The target was the prolyl oligopeptidase family protein from Polystyrenella longa.

Target sequence: MGGGSALVFTGRHPVKVKAVCDVFGITDYAKFHYQGSYNDSLKAAFGGSPLQQPKYYSERSAINYINVLKNKPVLILHGDQDAVVPQSNSDDMVNKLTVAGGKVKYFVVPGMAHDNAIIKNLEHKVLNYLMGTESQ

Starting minibinder sequence: MKIKLYKAEDGGYLVIFRDKNDFVIPFPNEEALRILYEILKKSGKLPEEFKTFEDLLKSADEQ

Here is the predicted structure of the unmutated complex.
């Protein structure tokens, strides 16, 4: 279900991670469920609705790890034509990190849908993170 | 640069770059991971133990 898992991994294991990238990730699974596109798939994967399984949804939602993630360099990539994971997931995450004083870089690719090509399209930004030129 | 690949809870992959940055990137499937492989290969940053994409995939089989 997308790239939000790197953010959650970092929130759960901050000592293991110095910097993190998110790629068109779902950052609020309860919100995503109520947006309607994948609610049956989410119910099957999480064992119920957000009302039935509130901890399962919240524990997998990166927006609940801001207090940890604000202390890490965060790179977020999203296409503005993504119909699978609405851009609002990344917009909300960036806003929360920024308000908390976090180190977030956010790249939105115009005209890009929910497409793995986003990684290649932004390869310079990804390589800069890997080489450490923009981390820390 | 050292790479550790994890199978993620959602069926995708987490790539941890174990160097000065300890940087984590998610990849939802093999197609996405192949894009990363080609970027690293082209840039000369691919660890030598991953001579093929299959070598990288096999490293994720930590079950």
């Amino acid at each position: 279900m997308g790239g939000g898992s790197a953010l959650v991994f970092t929130g759960r294991h901050p000592v293991k991670v110095k910097a993190v990238c998110d790629v068109f990730g779902i950052t609020d699974y309860a919100k995503f469920h109520y947006q309607g596109s994948y609610n049956d798939s989410l119910k099957a994967a999480f064992g119920g609705s957000p009302l039935q399984q509130p901890k399962y949804y919240s524990e997998r939602s990166a927006i609940n790890y801001i207090n940890v993630l604000k202390n890490k360099p965060v790179l977020i990539l999203h296409g503005d034509q993504d119909a699978v994971v609405p851009q609002s997931n990344s917009d909300d995450m960036v806003n929360k990190l920024t308000v908390a004083g976090g180190k977030v870089k956010y790249f939105v690719v115009p005209g890009m849908a929910h497409d793995n090509a986003i990684i290649k399209n932004l390869e310079h930004k990804v390589l800069n993170y890997l080489m450490g030129t923009e981390s820390q | 640069m050292k790479i550790k690949l994890y199978k993620a809870e959602d069926g995708g992959y987490l790539v941890i770059f174990r160097d000065k940055n300890d940087f984590v990137i998610p990849f939802p499937n093999e197609e996405a991971l192949r894009i990363l492989y080609e970027i690293l290969k082209k840039s000369g940053k691919l660890p030598e133990e991953f001579k093929t994409f299959e070598d990288l995939l096999k490293s994720a089989d930590e079950q």

Every complex described here was modelled, so the structures and binding outcomes are predictions rather than measurements.

## Mutant 1: F23->I, F27->R, S43->T

Binding was evaluated for F23->I, F27->R and S43->T, which together hurt predicted affinity. Binder F23 had rested against target A19, V20, C21, Y129 and L130, and binder F27 against target I119. Losing both rings may have removed hydrophobic support, but the mutant could not be placed reliably on the target. The starting sequence remained the working design.

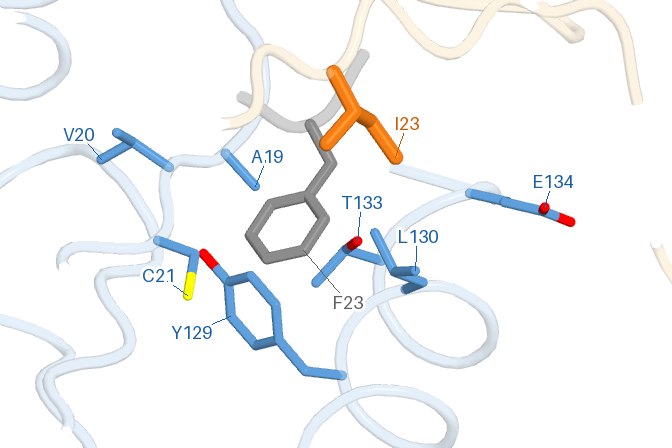
F23->I beside target A19, C21, Y129 and L130, with the old side chain gray, the new one orange and target residues blue. In every panel, a dashed line is a polar contact in that particular model; a bond that most other predictions lack is treated as absent in the text.

## Mutant 2: P26->G, S43->K

With P26->G and S43->K in place, the binder was predicted to bind more tightly. Glycine only grazed the surface around target G3 and A6 where proline had sat, while lysine packed against target L127, which serine had hardly reached. Binder I25 also gained target V23. A more adaptable strand or the longer side chain could have helped, and both swaps were kept.

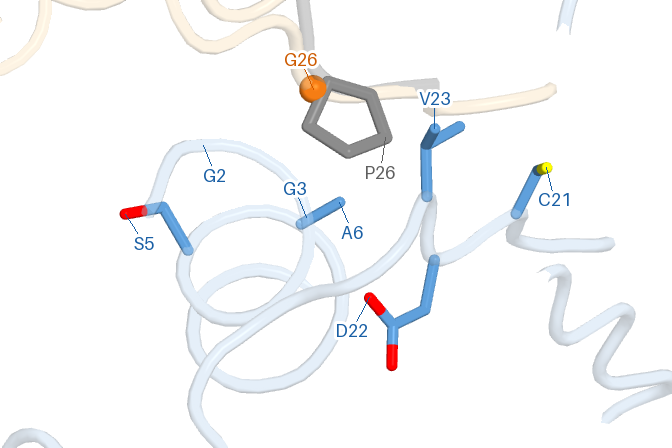
P26->G near target G3, A6, C21 and V23.

## Mutant 3: G12->S

G12->S amounted to a neutral swap for predicted binding. Glycine had made no steady contact, and serine merely brushed target G2 and S5, probably too lightly to matter. The working design kept G12.

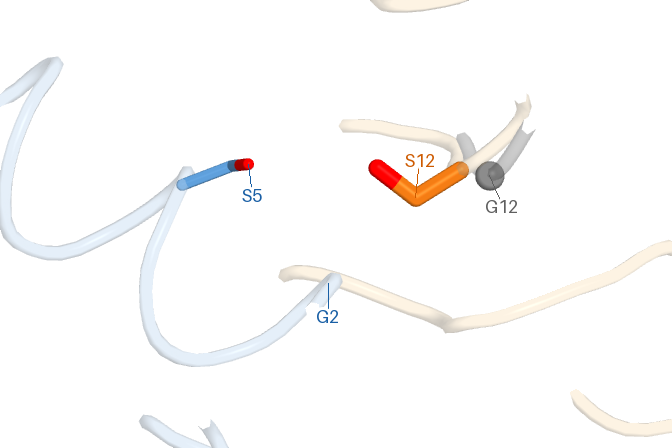
G12->S near target G2 and S5.

## Mutant 4: K42->R

The computed consequence of K42->R was preserved binding. Lysine had sat near the similarly charged target K120, whereas arginine formed a salt bridge with target E123. Binder I39 lost its contact with target K120, however, perhaps cancelling the benefit. The swap was set aside.

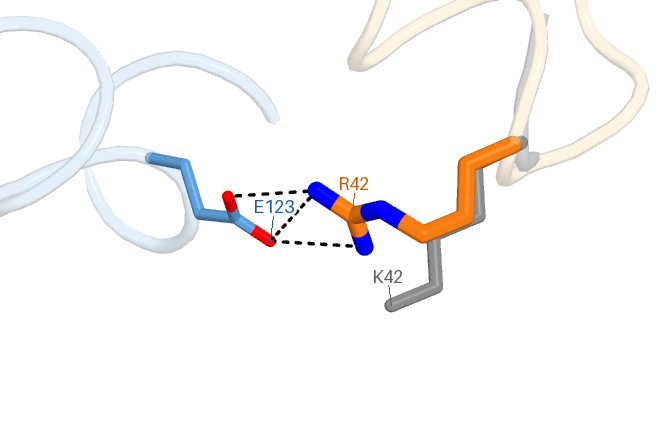
K42->R beside target E123.

## Mutant 5: D22->Y, F23->V

With D22->Y and F23->V swapped in, modelled binding ended up much like that of the working design. Valine retained target A19 and L130 and added K18, but lost V20, C21 and Y129. Tyrosine added a backbone hydrogen bond to target K16 and contact with target V17, possibly compensating. Neither swap was kept.

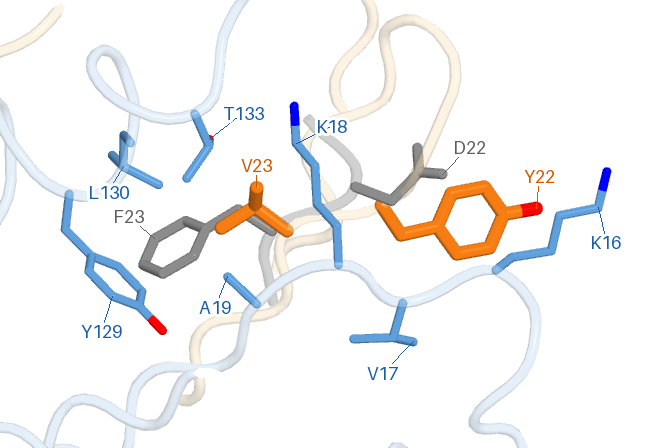
D22->Y and F23->V near target K16, K18, A19 and L130.

## Mutant 6: L14->F, I25->T

L14->F and I25->T left the design a weaker binder in the predictions. Phenylalanine kept target A6 and F9 but lost S5, while the smaller, more polar threonine kept target C21 but lost V23. Either could have loosened the fit, and both were dropped.

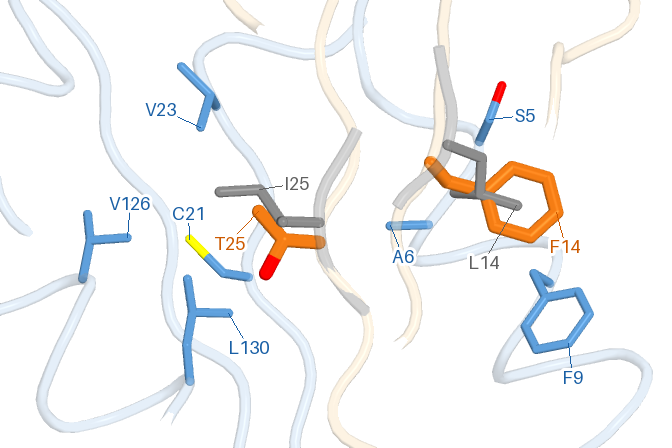
L14->F and I25->T among target A6, F9, C21 and V23.

## Mutant 7: I16->V, E31->L, A32->D

Binding was computed for I16->V, E31->L and A32->D, which hurt it severely. Binder I16 had touched target F9, while binder E31 and A32 had met target N116, the glutamate through a hydrogen bond. Leucine could not supply that bond, and aspartate may have crowded the site, but no dependable complex emerged to confirm this. All three were discarded.

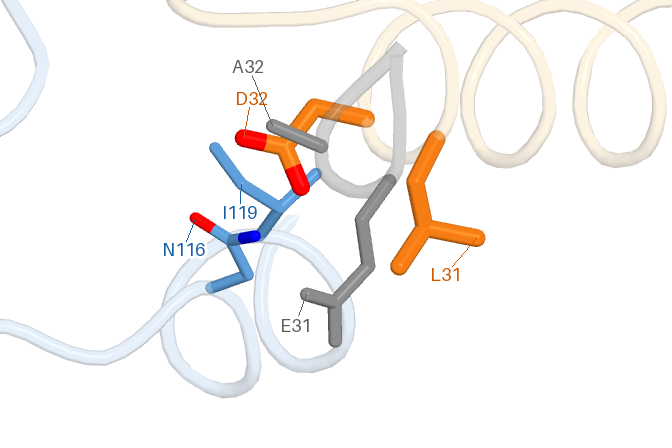
E31->L and A32->D near target N116 and I119.

## Mutant 8: M1->F

Once M1->F was introduced, the binder was expected to bind about as before. Methionine had touched target L130, and the ring reached target M131 too. Extra contact at a potentially mobile chain end seemed to be worth little, and methionine stayed.

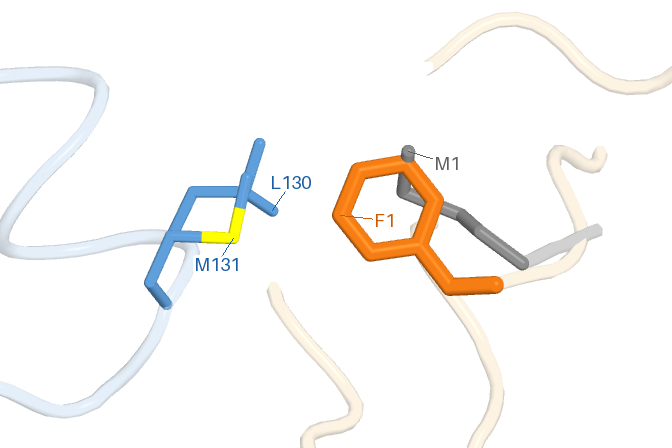
M1->F beside target L130 and M131.

## Mutant 9: F23->Y

F23->Y could be thought of as neutral for modelled binding. Like valine earlier, tyrosine held target A19 and L130 and traded V20, C21 and Y129 for K18. The position apparently tolerated some rearrangement, but the working design retained phenylalanine.

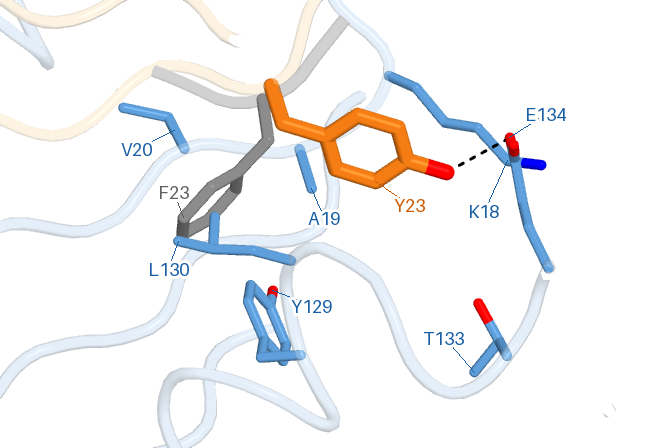
F23->Y among target K18, A19, Y129 and L130.

## Mutant 10: P28->E

The predicted consequence of P28->E was strengthened binding. Glutamate preserved proline's contact with target F24 and also reached target H114, lying against it and forming a hydrogen bond. Gaining a polar partner without giving up the old contact probably explained the improvement. E28 joined the working design.

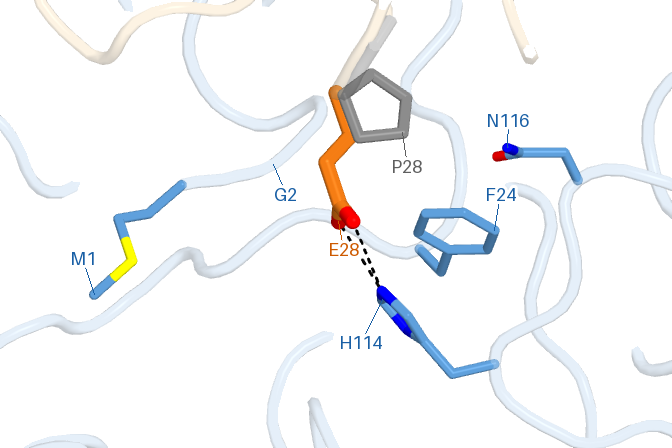
P28->E near target F24 and H114.

## Mutant 11: F17->V

Swapping in F17->V produced a stronger predicted binder. Both side chains touched target L130, and nearby contacts with target K18 merely shifted, so the contacts offered no clear explanation. Valine generally favors strands and may have suited this one. It was carried forward.

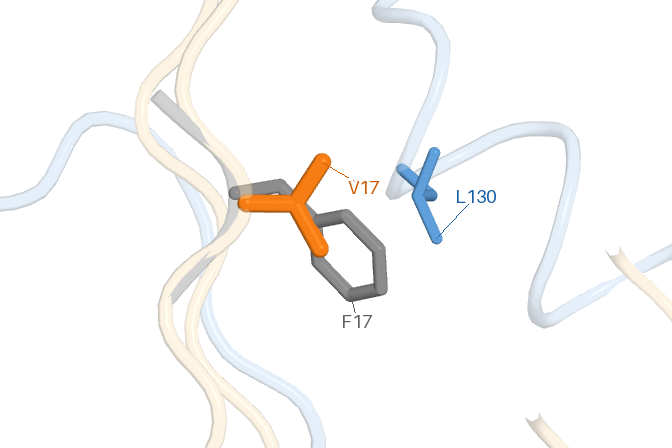
F17->V beside target L130.

## Mutant 12: N21->Q

N21->Q left the binder with weaker computed affinity. Both amides lay against target K18, but binder F23 slipped from target V20 and C21 toward K18. The longer side chain may have disturbed the adjoining strand in this setting, although a similar shift had been tolerated before. Asparagine was retained.

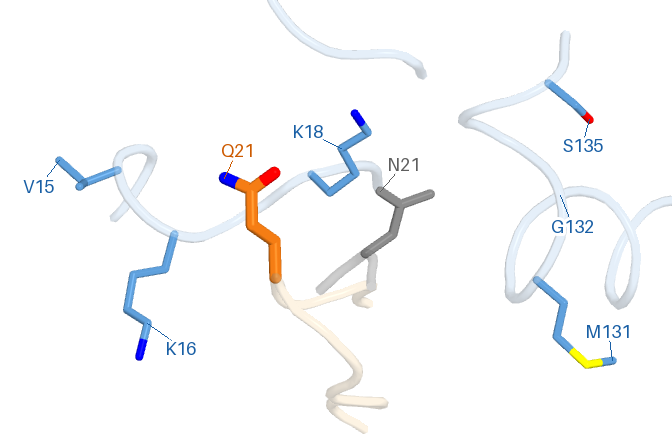
N21->Q near target K16, K18 and M131.

## Mutant 13: I16->Y, F27->Y, K45->V

When evaluated together, I16->Y, F27->Y and K45->V hurt predicted binding badly. Binder Y16 exchanged packing against target F9 for a hydrogen bond to the backbone of target K16. Binder Y27 still met target I119, but valine scarcely reached target M131, where lysine had rested. Lost nonpolar contact plausibly outweighed the new hydrogen bonding, though no single swap could be blamed. None was kept.

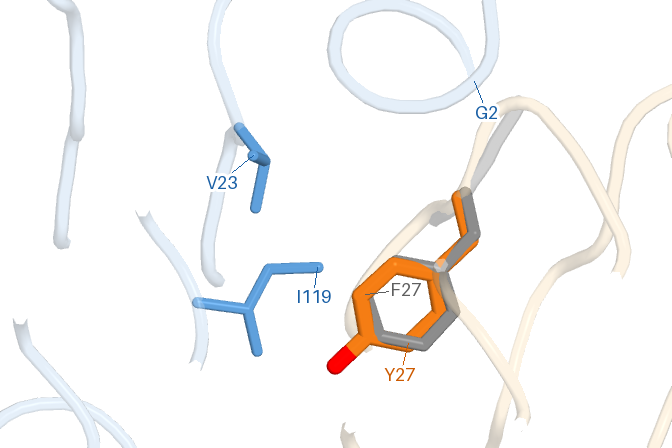
F27->Y near target V23 and I119.

## Mutant 14: E31->A

With E31->A, the binder was predicted to hold the target more loosely. Glutamate had both packed against target N116 and hydrogen-bonded to it, whereas alanine was too short for more than a glancing touch. This lone swap suggested that the interaction mattered, and E31 stayed.

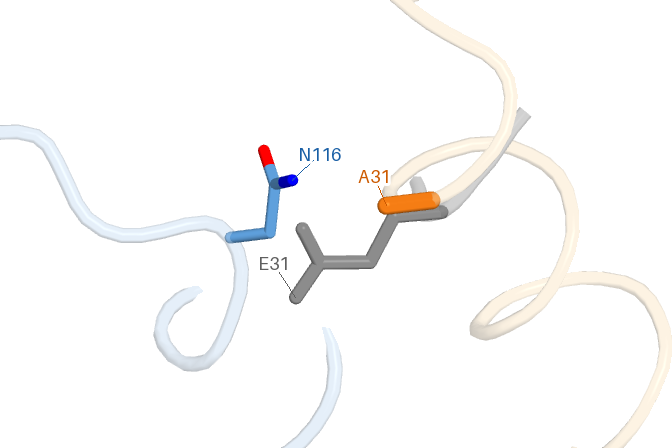
E31->A beside target N116.

## Mutant 15: L14->A, F23->H

L14->A with F23->H amounted to a downgrade in modelled binding. Alanine lost leucine's hold on target A6 and F9, and binder I16 and V24 also left that patch. Histidine bonded to the backbone of target Y129 but gave up target V20, C21 and L130. New hydrogen bonds apparently could not replace the hydrophobic packing, and the pair was dropped.

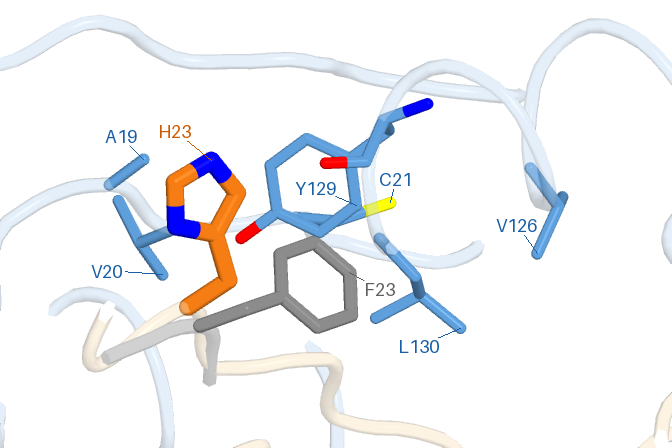
F23->H among target A19, C21, Y129 and L130.

## Mutant 16: G12->S, N21->Q, K45->L

The combined consequence of G12->S, N21->Q and K45->L was stronger predicted binding. Serine skimmed target G2, glutamine stayed on target K18, and leucine replaced lysine against target M131, a sensible match for that nonpolar side chain. Since the first two swaps had been neutral and harmful alone, leucine was a plausible contributor, but it was never tested separately. All three entered the working design.

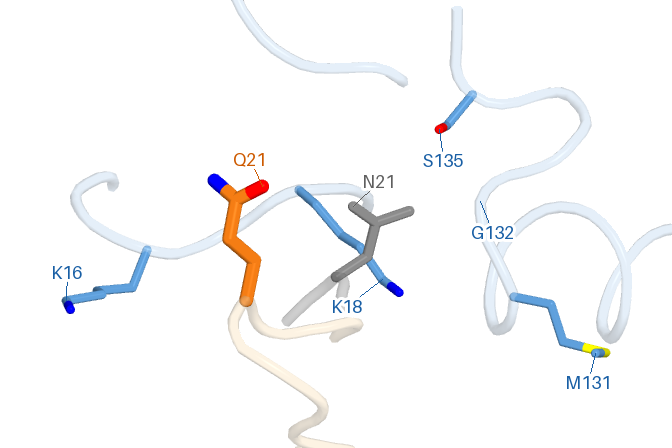
N21->Q beside target K16, K18 and M131.

## Mutant 17: L14->I, F23->I, N29->T

With L14->I, F23->I and N29->T swapped in, the binder ended up far weaker in the predictions. Binder I14 traded target A6 for S5, binder I23 lost target C21, and threonine preserved the hydrogen bond to target N116. The salt bridge that binder K42 had by then formed with target E123 also disappeared. The isoleucines may have fitted poorly despite being hydrophobic. The working design was unchanged.

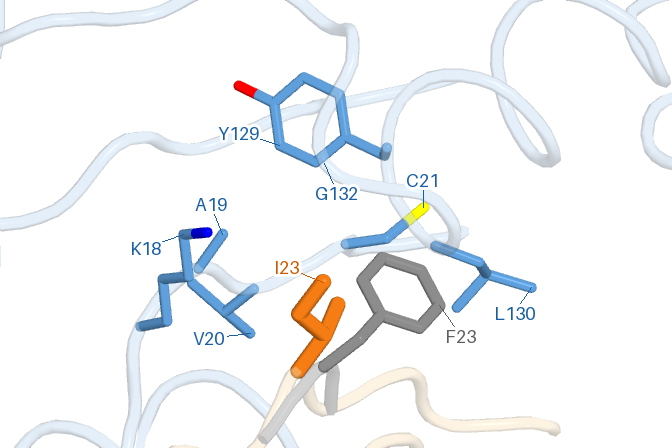
F23->I among target A19, C21, Y129 and L130.

## Mutant 18: I39->R

I39->R left the design a much weaker predicted binder. Isoleucine had nestled against target I119, E123 and L127. Arginine gained a salt bridge with target E123 but lost I119, and binder D22 and F23 lost contacts too. A long, charged side chain probably disrupted this largely hydrophobic junction between helices, and the swap was rejected.

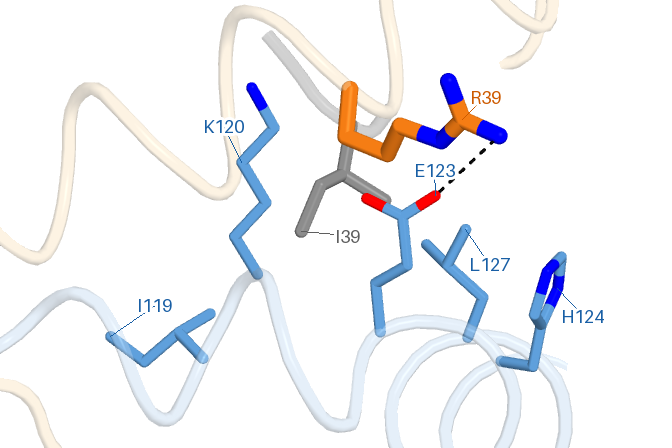
I39->R near target I119, E123 and L127.

## The resulting design

The best design carried G12->S, F17->V, N21->Q, P26->G, P28->E, S43->K and K45->L, and was predicted to bind far better than the starting one.

Final sequence: MKIKLYKAEDGSYLVIVRDKQDFVIGFENEEALRILYEILKKKGLLPEEFKTFEDLLKSADEQ

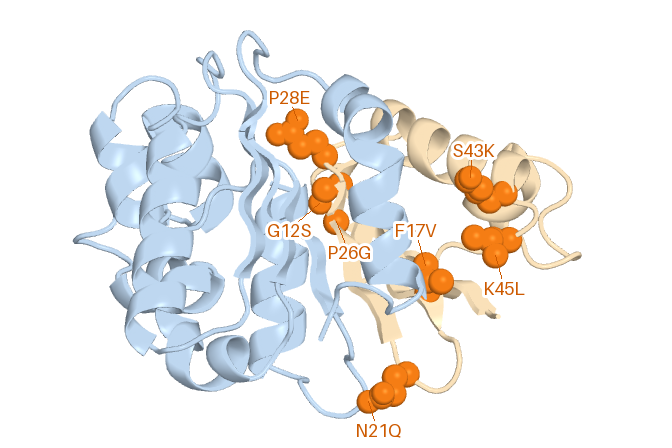
The final complex, with the target pale blue, the binder pale orange and side chains that differ from the start as orange spheres.

## What the target wanted

The predictions favored a binder strand whose D22 and V24 made backbone hydrogen bonds along target K16 to C21, flanked by hydrophobic side chains. Binder L14, I16 and V24 covered the patch around target F9, binder I25 met target C21 and V23, and binder F23 spanned target A19, C21, Y129 and L130. That last position tolerated tyrosine, or valine alongside D22->Y.

On the binder helix, the favored arrangement set nonpolar I35 and I39 against target I119, while E31 and the nearby loop residue N29 offered hydrogen bonds to target N116. Predicted binding also benefited from binder E28 reaching target H114 and from valine at binder position 17. Binder G26, K43 and L45 were supported only as parts of combinations.

The clearest things to avoid were arginine at binder position 39 and trimming E31 to alanine. Every combination that replaced binder L14, I16 or F27 also fared worse. Overall, the predictions favored adding polar contacts where the existing hydrophobic packing stayed intact.